# Mutating an antibody Fv against a Bacillales methyltransferase

The target was a methyltransferase from Bacillales: MARKISLYVDVPAVGQTLNFLVPGSMKVGNIIDLIVKIIHEEFHGIQAKKRGLMLVDTKNKVILNKNFNCLELDIHDGSNLMLM

The starting Fv, numbered sequentially along each chain, was: VH: EVQLQESGPSLVKPSQTLSLTCSVTGDSSSVVLLSWIRKFPGNKLEYMGYIDDDDSTNYHPSLKSRISITRDTSKNQYYLQLNSVTTEDTATYYCASRGGAVWGAGTTVTVSS VL: DIVLTQSPATLSVTPGDSVSLSCRASQSVSGYLHWYQQKSHESPRLLIKYASNLLSGIPSRFSGSGSGTDFTLSINSVETEDFGMYFCQQRYQRPFTFGGGTKLEIK

Co-folded model of the target and the binder:
């Protein structure tokens, strides 16, 4: 069973940092989809794009490859990311 | 702190199977994705493949038909098996983790009759 | 496969010189380019990840730059301990690949 990791994701569109617990084996593309779904459910009236969004590792200044999971990218508990 | 150490035979005959072990000591829980890399004579490095925390694997396409990477979590050990070796498989073999921040010391394997 | 071409193959310098090592990718690797040092009889040592991020414990005389296809590792004022092999690696597209290396040697 894949180990879950805790991510802190800054979401400028809603002006907040959100915490997510995701399986380490979840691909970044699927993590983005999850965050968008949660934004639509939690922040009424926010128009979030479903395409063109990127998850950025702010410490390493790199756009995360959507086809890789967190373990492949060496993303661990408490990593600070940004959705833009 | 975590340490990786490769072990196995230093000499293997052509057509045989090369089997290596990577042993993890120290903070073994920090090793969640384990890679095998080899360095050929002449300083060429090849990323052979990795095993993920859910036992899924990814192999270099040129090795896919003869490589196997497995693990035993109860022993904190990872294994490389390379079938049908030739002299071209002569190399120093490394295990690595943490995105390349942690490497074993390496073990040199010669394939010769 | 993404081919990484490192140049020069050998760089002969005197301690105190500043040098730049080139890594050129056959197609974009975005910022997924990492730099390793390997001295004789040692394992590779990760110096820089994601083009420009210096690992903890690595001297500040090392720096990295570039994105896409052209990347540079710079060493400001080479020290005697810096001689050895330098490899770049891409982790943007499977299979992950290394460059052929640059040997940094004493003049």
């Amino acid at each position: 069973m894949a180990r879950k990791i805790s991510l802190y994701v800054d979401v400028p569109a809603v002006g907040q940092t959100l915490n997510f617990l995701v399986p380490g084996s979840m691909k970044v593309g699927n993590i983005i989809d999850l965050i968008v779904k949660i934004i639509h459910e939690e922040f009424h009236g926010i128009q979030a794009k479903k395409r063109g969004l990127m998850l950025v590792d702010t410490k390493n200044k790199v756009i995360l490859n959507k086809n890789f999971n967190c373990l492949e990218l060496d993303i661990h508990d408490g990593s600070n990311l940004m959705l833009m | 702190e975590v340490q990786l150490q490769e072990s196995g035979p230093s000499l293997v005959k052509p057509s045989q199977t090369l089997s290596l072990t990577c042993s993890v000591t120290g903070d073994s829980s920090s090793v969640v994705l384990l890679s095998w890399i080899r360095k050929f004579p002449g300083n060429k490095l090849e990323y052979m493949g990795y095993i993920d925390d859910d036992d899924s694997t990814n192999y270099h396409p040129s090795l896919k038909s003869r490589i196997s990477i497995t693990r035993d979590t109860s022993k904190n050990q990872y294994y490389l098996q390379l079938n049908s070796v030739t002299t071209e498989d002569t190399a120093t073999y490394y295990c690595a983790s943490r995105g390349g921040a942690v490497w074993g010391a390496g073990t040199t394997v010669t394939v010769s009759s | 496969d993404i081919v990484l071409t490192q140049s020069p193959a050998t760089l002969s310098v005197t301690p105190g010189d500043s040098v730049s090592l080139s890594c050129r990718a056959s197609q974009s690797v975005s910022g997924y380019l990492h730099w390793y040092q390997q001295k004789s009889h040692e394992s590779p040592r990760l110096l820089i990840k994601y083009a420009s991020n210096l690992l903890s414990g690595i001297p500040s005389r090392f720096s990295g730059s570039g994105s896409g296809t052209d990347f540079t590792l710079s060493i400001n004022s080479v020290e005697t301990e810096d001689f050895g092999m330098y490899f770049c690696q891409q982790r943007y597209q499977r299979p992950f690949t290394f460059g052929g290396g640059t040997k940094l040697e004493i003049k």

Nothing was measured in the laboratory: all structures and effects on binding were predicted by a model.

## VH S29Q and L33V with VL Y32L and N53F

These four mutations, applied to the starting design, yielded a much looser predicted binder. Originally, the VH Ser29 backbone hydrogen-bonded to target Arg3, and VH Leu33 lay against target Leu71 and Glu72. VL Tyr32 packed against target Val62, Ile63, Asn65 and Leu73 and hydrogen-bonded to the backbone of Ile63 and Asn65. VL Asn53 bonded to the backbone of target Asn60. The variant could not be placed reliably on the target, and no single mutation could be blamed. The starting design remained the running best.

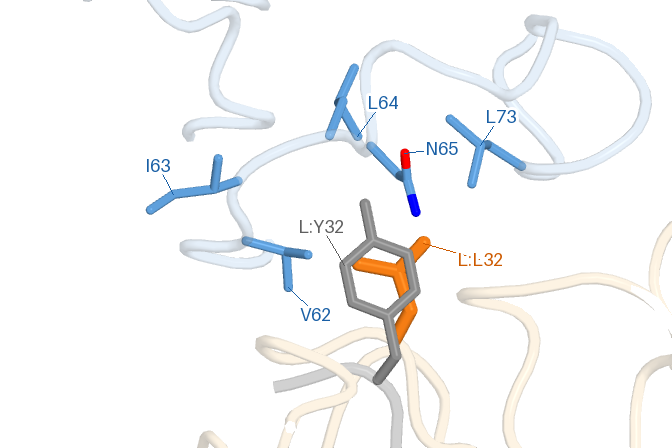
VL Y32L beside target Val62, Ile63, Leu64, Asn65 and Leu73, with the old side chain gray, the new one orange and target residues blue. The close-ups each come from a single predicted structure, whose polar contacts are dashed; the text follows the consensus of the predictions, so the two can differ.

## VL Y32T

The complex bearing VL Y32T was predicted to be far looser than with the running best. No dependable binding geometry emerged. Threonine has a hydroxyl but is much shorter than tyrosine, so it probably could not reach the target backbone or cover the nonpolar side chains from this CDR-L1 position. Tyr32 was retained.

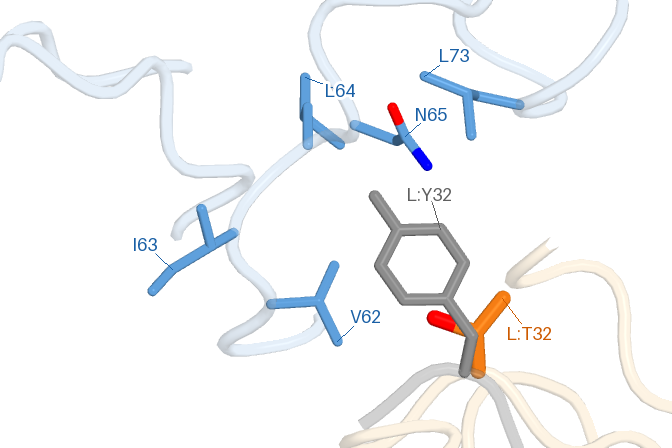
VL Y32T with target Val62 through Asn65 and Leu73.

## VH L33Q

VH L33Q was classified by prediction as strongly affinity-reducing. Leu33, in CDR-H1, had rested on the target helix at Leu71 and Glu72. With glutamine the placement of the Fv became uncertain, perhaps because burying a polar amide costs more than burying leucine's hydrocarbon. The mutation was dropped.

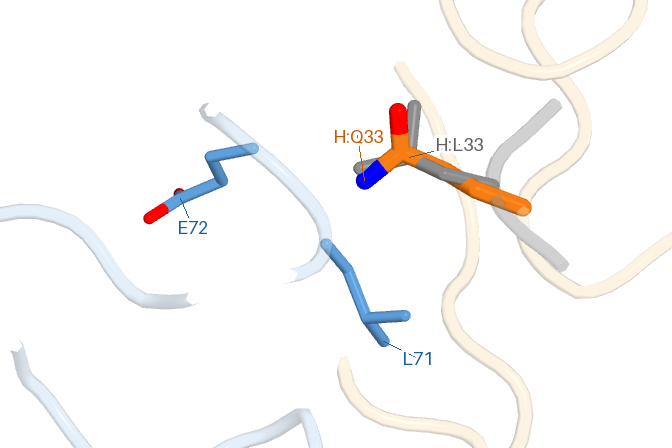
VH L33Q next to target Leu71 and Glu72.

## VL Y92I

VL Y92I likely made the binder tighter than the running best, according to the model. Both residues at this CDR-L3 position hydrogen-bonded to target Asn65 through their own backbone, which requires no particular side chain.

The contacts changed elsewhere. The VH Val31 backbone gained a hydrogen bond to target Arg3, and VH Asp53 formed a salt bridge with Arg3 and packed against target Ala2, while VH Leu33 lost contact with target Leu71. The benefit may therefore have come from a small shift of the whole Fv. This variant became the running best.

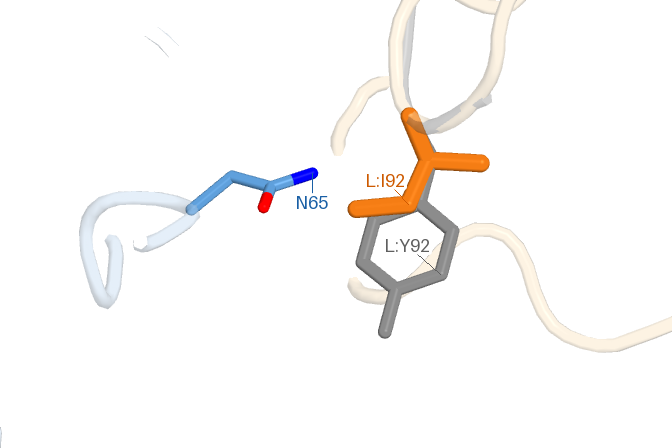
VL Y92I beside target Asn65.

## VL R94Y

The predicted verdict for VL R94Y was that binding worsened greatly. Arg94, in CDR-L3, had packed against target Phe68 and formed a salt bridge with target Glu72. Tyrosine kept the packing and replaced the salt bridge with a hydrogen bond, while VH Asp52 no longer lay near the like-charged Glu72. These modest changes did not explain so large a loss, though the broad, rigid ring may have fitted poorly. Arg94 stayed.

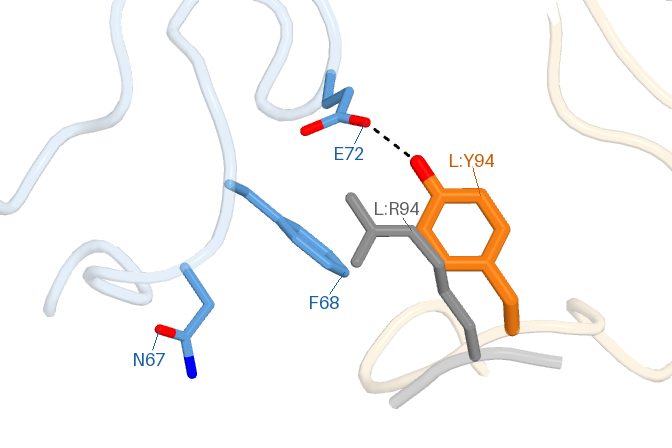
VL R94Y with target Asn67, Phe68 and Glu72.

## VH Y50D with VL Y32F, Y50H and N53G

Together, these mutations yielded a far looser binder in the model, with no trustworthy pose. VH Tyr50 had packed against and hydrogen-bonded to target Glu72, which aspartate would be expected to repel. VL Y32F removed the hydroxyl available to the target backbone, VL Y50H shrank the ring lying against target Asn60 and Val62, and VL N53G removed another side chain touching Asn60. Any of these could have contributed, and none was kept.

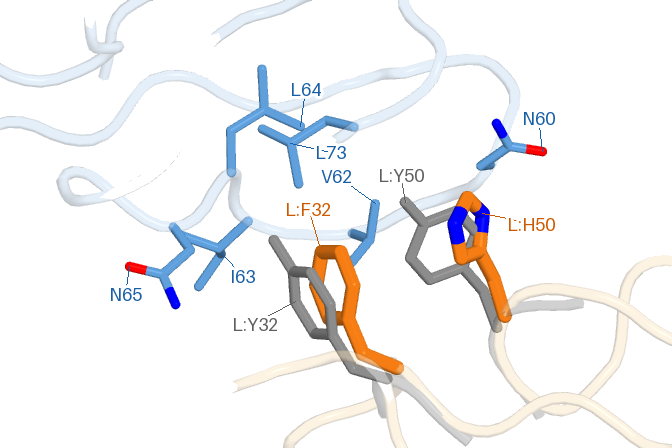
VL Y32F and Y50H near target Asn60, Val62 through Asn65 and Leu73, with the variant laid onto the earlier design's pose.

## VL F96W

The complex bearing VL F96W was predicted to be tighter than with the running best. Phe96, in CDR-L3, had packed against target Phe68. Tryptophan preserved that contact and also reached target Glu72, suggesting that its larger ring filled available space between the target's loop and helix. Trp96 joined Ile92 in the running best.

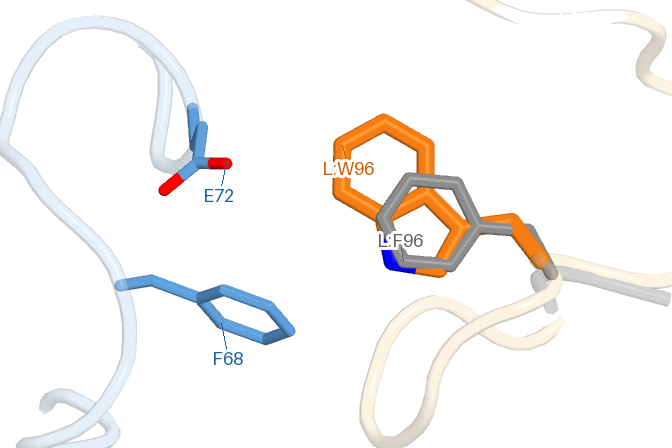
VL F96W alongside target Phe68 and Glu72.

## VH V31M

The model classed VH V31M as strongly affinity-reducing. Val31, in CDR-H1, had made a backbone hydrogen bond to target Arg3, whereas methionine packed against Arg3 and target Leu71. Meanwhile, VH Val32 lost its contact with Leu71, and VH Asp53 its salt bridge with Arg3. The longer side chain appeared to win its contacts by displacing its neighbours, and it was not carried forward.

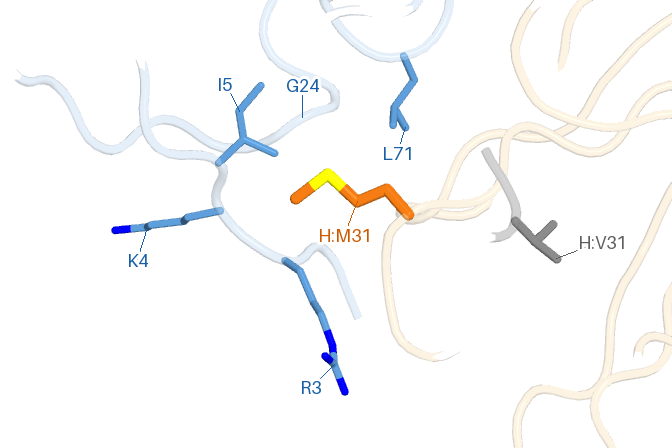
VH V31M near target Arg3, Lys4, Ile5, Gly24 and Leu71, with the old binder laid onto the new pose.

## VH D52L with VL V29I, N53T and I92Y

This combination was predicted to make the binder tighter than the running best. VH Asp52, in CDR-H2, had hydrogen-bonded to target Asn69 but sat close to the negative charge of target Glu72. Leucine removed that repulsion and packed against target Leu71. VL Thr53 hydrogen-bonded to target Asn60, as asparagine had, and the restored VL Tyr92 kept the backbone bond to target Asn65. Neither residue at VL position 29 touched the target consistently.

The gain came even though VH Val31 and Asp53 lost hydrogen bonds to target Arg3, and Asp53 left target Ala2. D52L offered a plausible explanation, but it was not tested alone. All four mutations entered the running best.

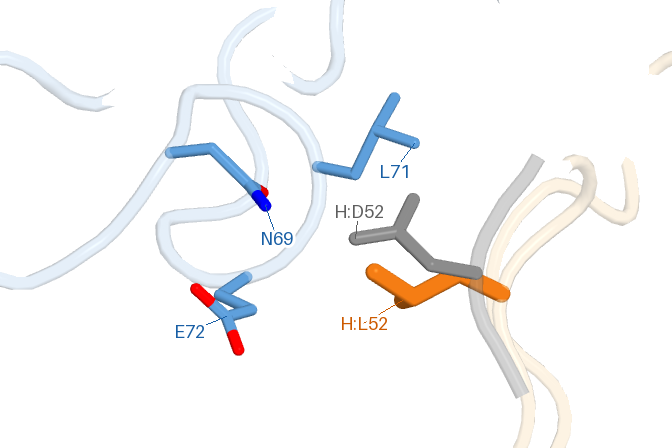
VH D52L with target Asn69, Leu71 and Glu72.

## VH V32L

With VH V32L, predicted binding held steady. Leucine kept valine's contact with target Leu71 and extended to target Arg3, while VH Asp53 regained a hydrogen bond to the Arg3 backbone. These additions brought no clear advantage, so Val32 remained in CDR-H1.

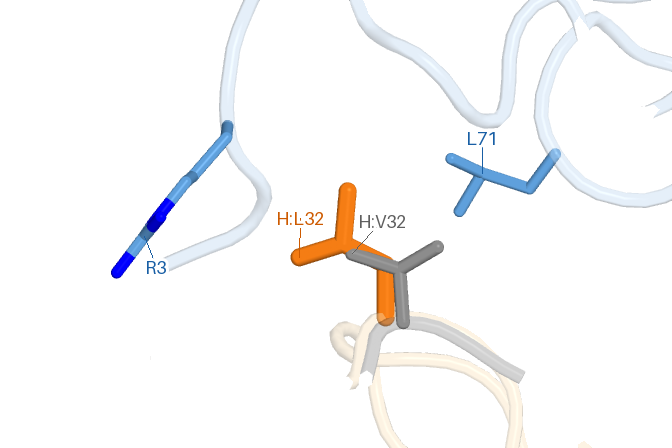
VH V32L beside target Arg3 and Leu71.

## VH L52F and R98K with VL T53N and W96Y

These mutations yielded a much looser predicted binder, whose position on the target was unresolved. VH Leu52 had packed against target Leu71, and VH Arg98 had only grazed target Asp74. VL Thr53 had bonded to target Asn60, and VL Trp96 had spanned target Phe68 and Glu72. Crowding by Phe52 or poorer coverage by Tyr96 was conceivable, but the effects could not be separated. The set was discarded.

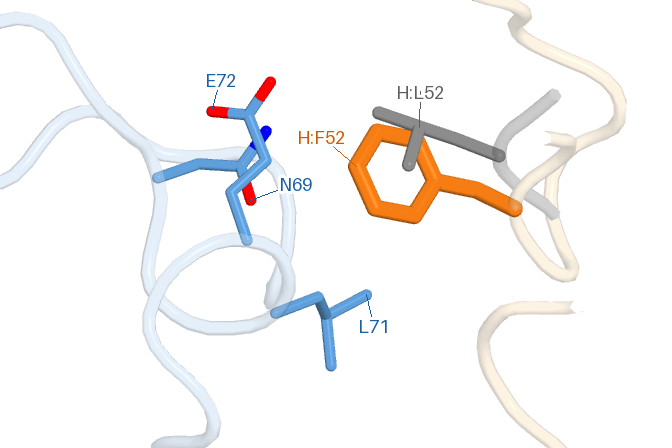
VH L52F near target Asn69, Leu71 and Glu72.

## VL R94L

The modelled complex bearing VL R94L was likely no different in strength from that with the running best. Leucine packed against target Phe68 but gave up the salt bridge to target Glu72, and VH Val32 picked up a contact with target Arg3. The salt bridge thus seemed dispensable, and the earlier loss with tyrosine may have reflected shape more than charge. Arg94 was retained.

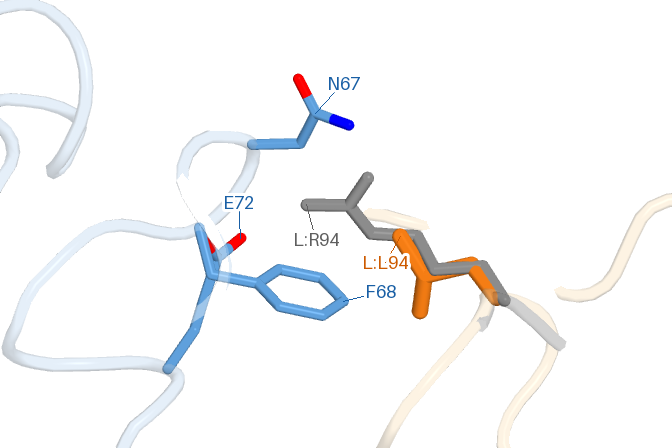
VL R94L with target Asn67, Phe68 and Glu72.

## VL Y32R

VL Y32R fell into the strongly affinity-reducing class of predictions. Tyr32 had bonded to the backbone of target Ile63 and Asn65 while packing against Asn65 and Leu73; with arginine, no convincing complex was found. Arginine is long and donates hydrogen bonds, but it is also charged and flexible. The site probably needed both tyrosine's ring and its hydroxyl, and Tyr32 stayed.

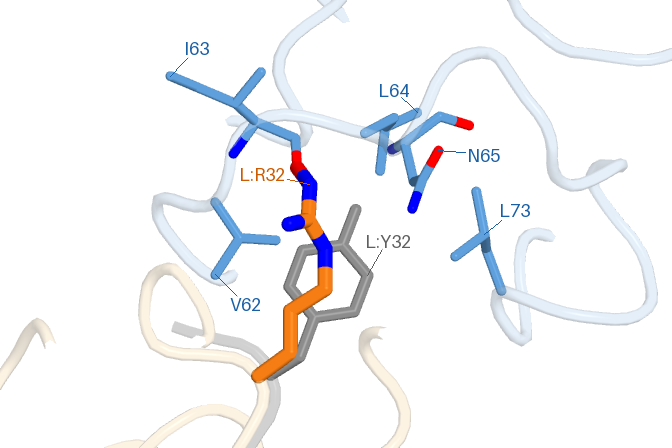
VL Y32R beside target Val62 through Asn65 and Leu73.

## VH D54N

VH D54N was expected to make the binder neither tighter nor looser. Both side chains merely brushed target Ser25, so charge at this edge of CDR-H2 apparently mattered little. VL Tyr32 gained a contact with target Val62 without evident benefit, and Asp54 was kept.

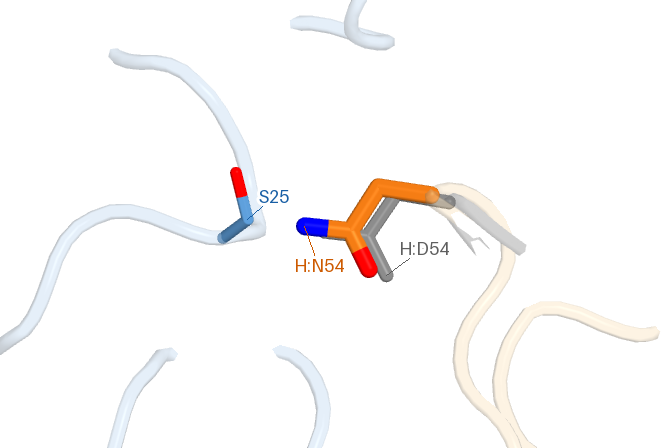
VH D54N next to target Ser25.

## VH G99P

The computed verdict for VH G99P was essentially unchanged binding. Gly99, in CDR-H3, had lightly touched target Asp74. Proline added only glancing contacts with target Leu71 and Glu72, and VL Tyr32 again reached target Val62. The loop seemed to tolerate a stiffer backbone without profiting from it, so Gly99 remained.

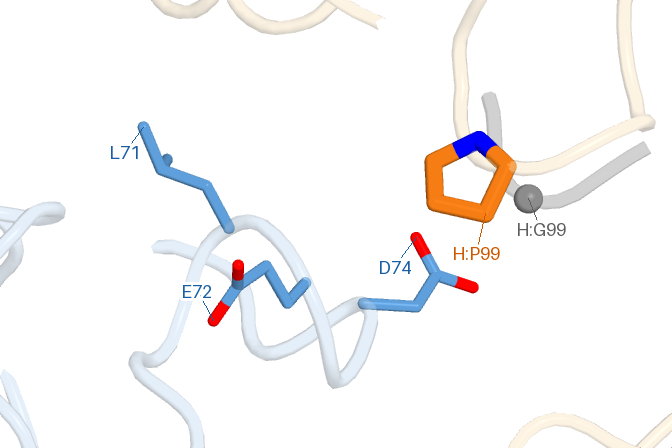
VH G99P near target Leu71, Glu72 and Asp74.

## VH L52I

VH L52I yielded a binder predicted to be equivalent to the running best. Both isomers packed against target Leu71, suggesting that a medium-sized aliphatic side chain mattered more than its branching. Leu52 was retained.

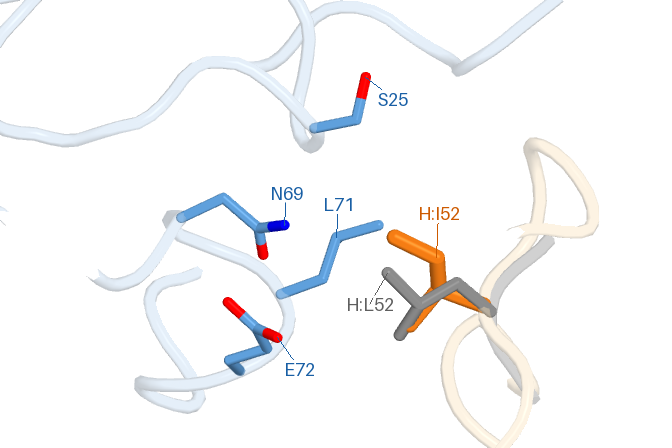
VH L52I with target Ser25, Asn69, Leu71 and Glu72.

## What the predictions favored for this target

The best design overall carried VH D52L and VL V29I, N53T and F96W, with VL position 92 back to tyrosine. It had a confidently modelled interface and was predicted to bind far better than the starting design: VH: EVQLQESGPSLVKPSQTLSLTCSVTGDSSSVVLLSWIRKFPGNKLEYMGYILDDDSTNYHPSLKSRISITRDTSKNQYYLQLNSVTTEDTATYYCASRGGAVWGAGTTVTVSS VL: DIVLTQSPATLSVTPGDSVSLSCRASQSISGYLHWYQQKSHESPRLLIKYASTLLSGIPSRFSGSGSGTDFTLSINSVETEDFGMYFCQQRYQRPWTFGGGTKLEIK

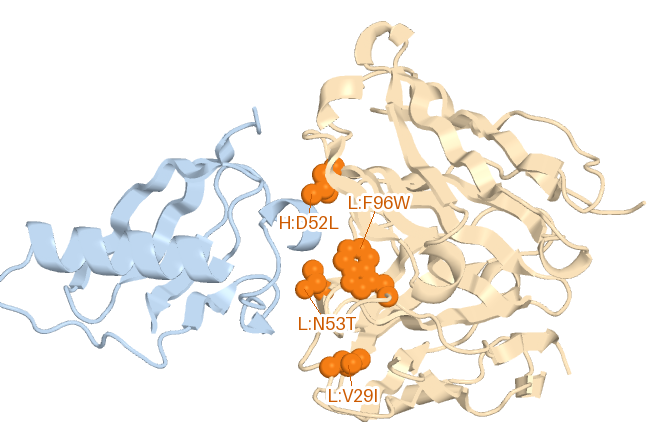
The whole final complex, with the target pale blue, the binder pale orange and side chains differing from the start as orange spheres.

Along the target helix, the predictions favored aliphatic side chains: valine or leucine at VH 32 and leucine or isoleucine at VH 52 against Leu71, with leucine at VH 33 against Glu72. Target Glu72 also took a hydrogen bond from VH Tyr50. Target Phe68 was best served by VL Trp96, with arginine or leucine at VL 94.

Around the target strand, the predictions favored tyrosine at VL 32 for the backbone of Ile63 and Asn65, and every variant replacing it fared far worse. VL Tyr50 covered target Asn60 and Val62, VL Thr53 bonded to Asn60, and the framework residue VL Lys49 paired with target Asp74. VL 92 acted through its backbone and accepted tyrosine or isoleucine.

The predictions argued against glutamine at VH 33, methionine at VH 31 and tyrosine at VL 94 and, less directly, against acidic side chains near target Glu72. Extra contacts with target Arg3 and changes at the lightly touching VH positions 54 and 99 offered no consistent gain.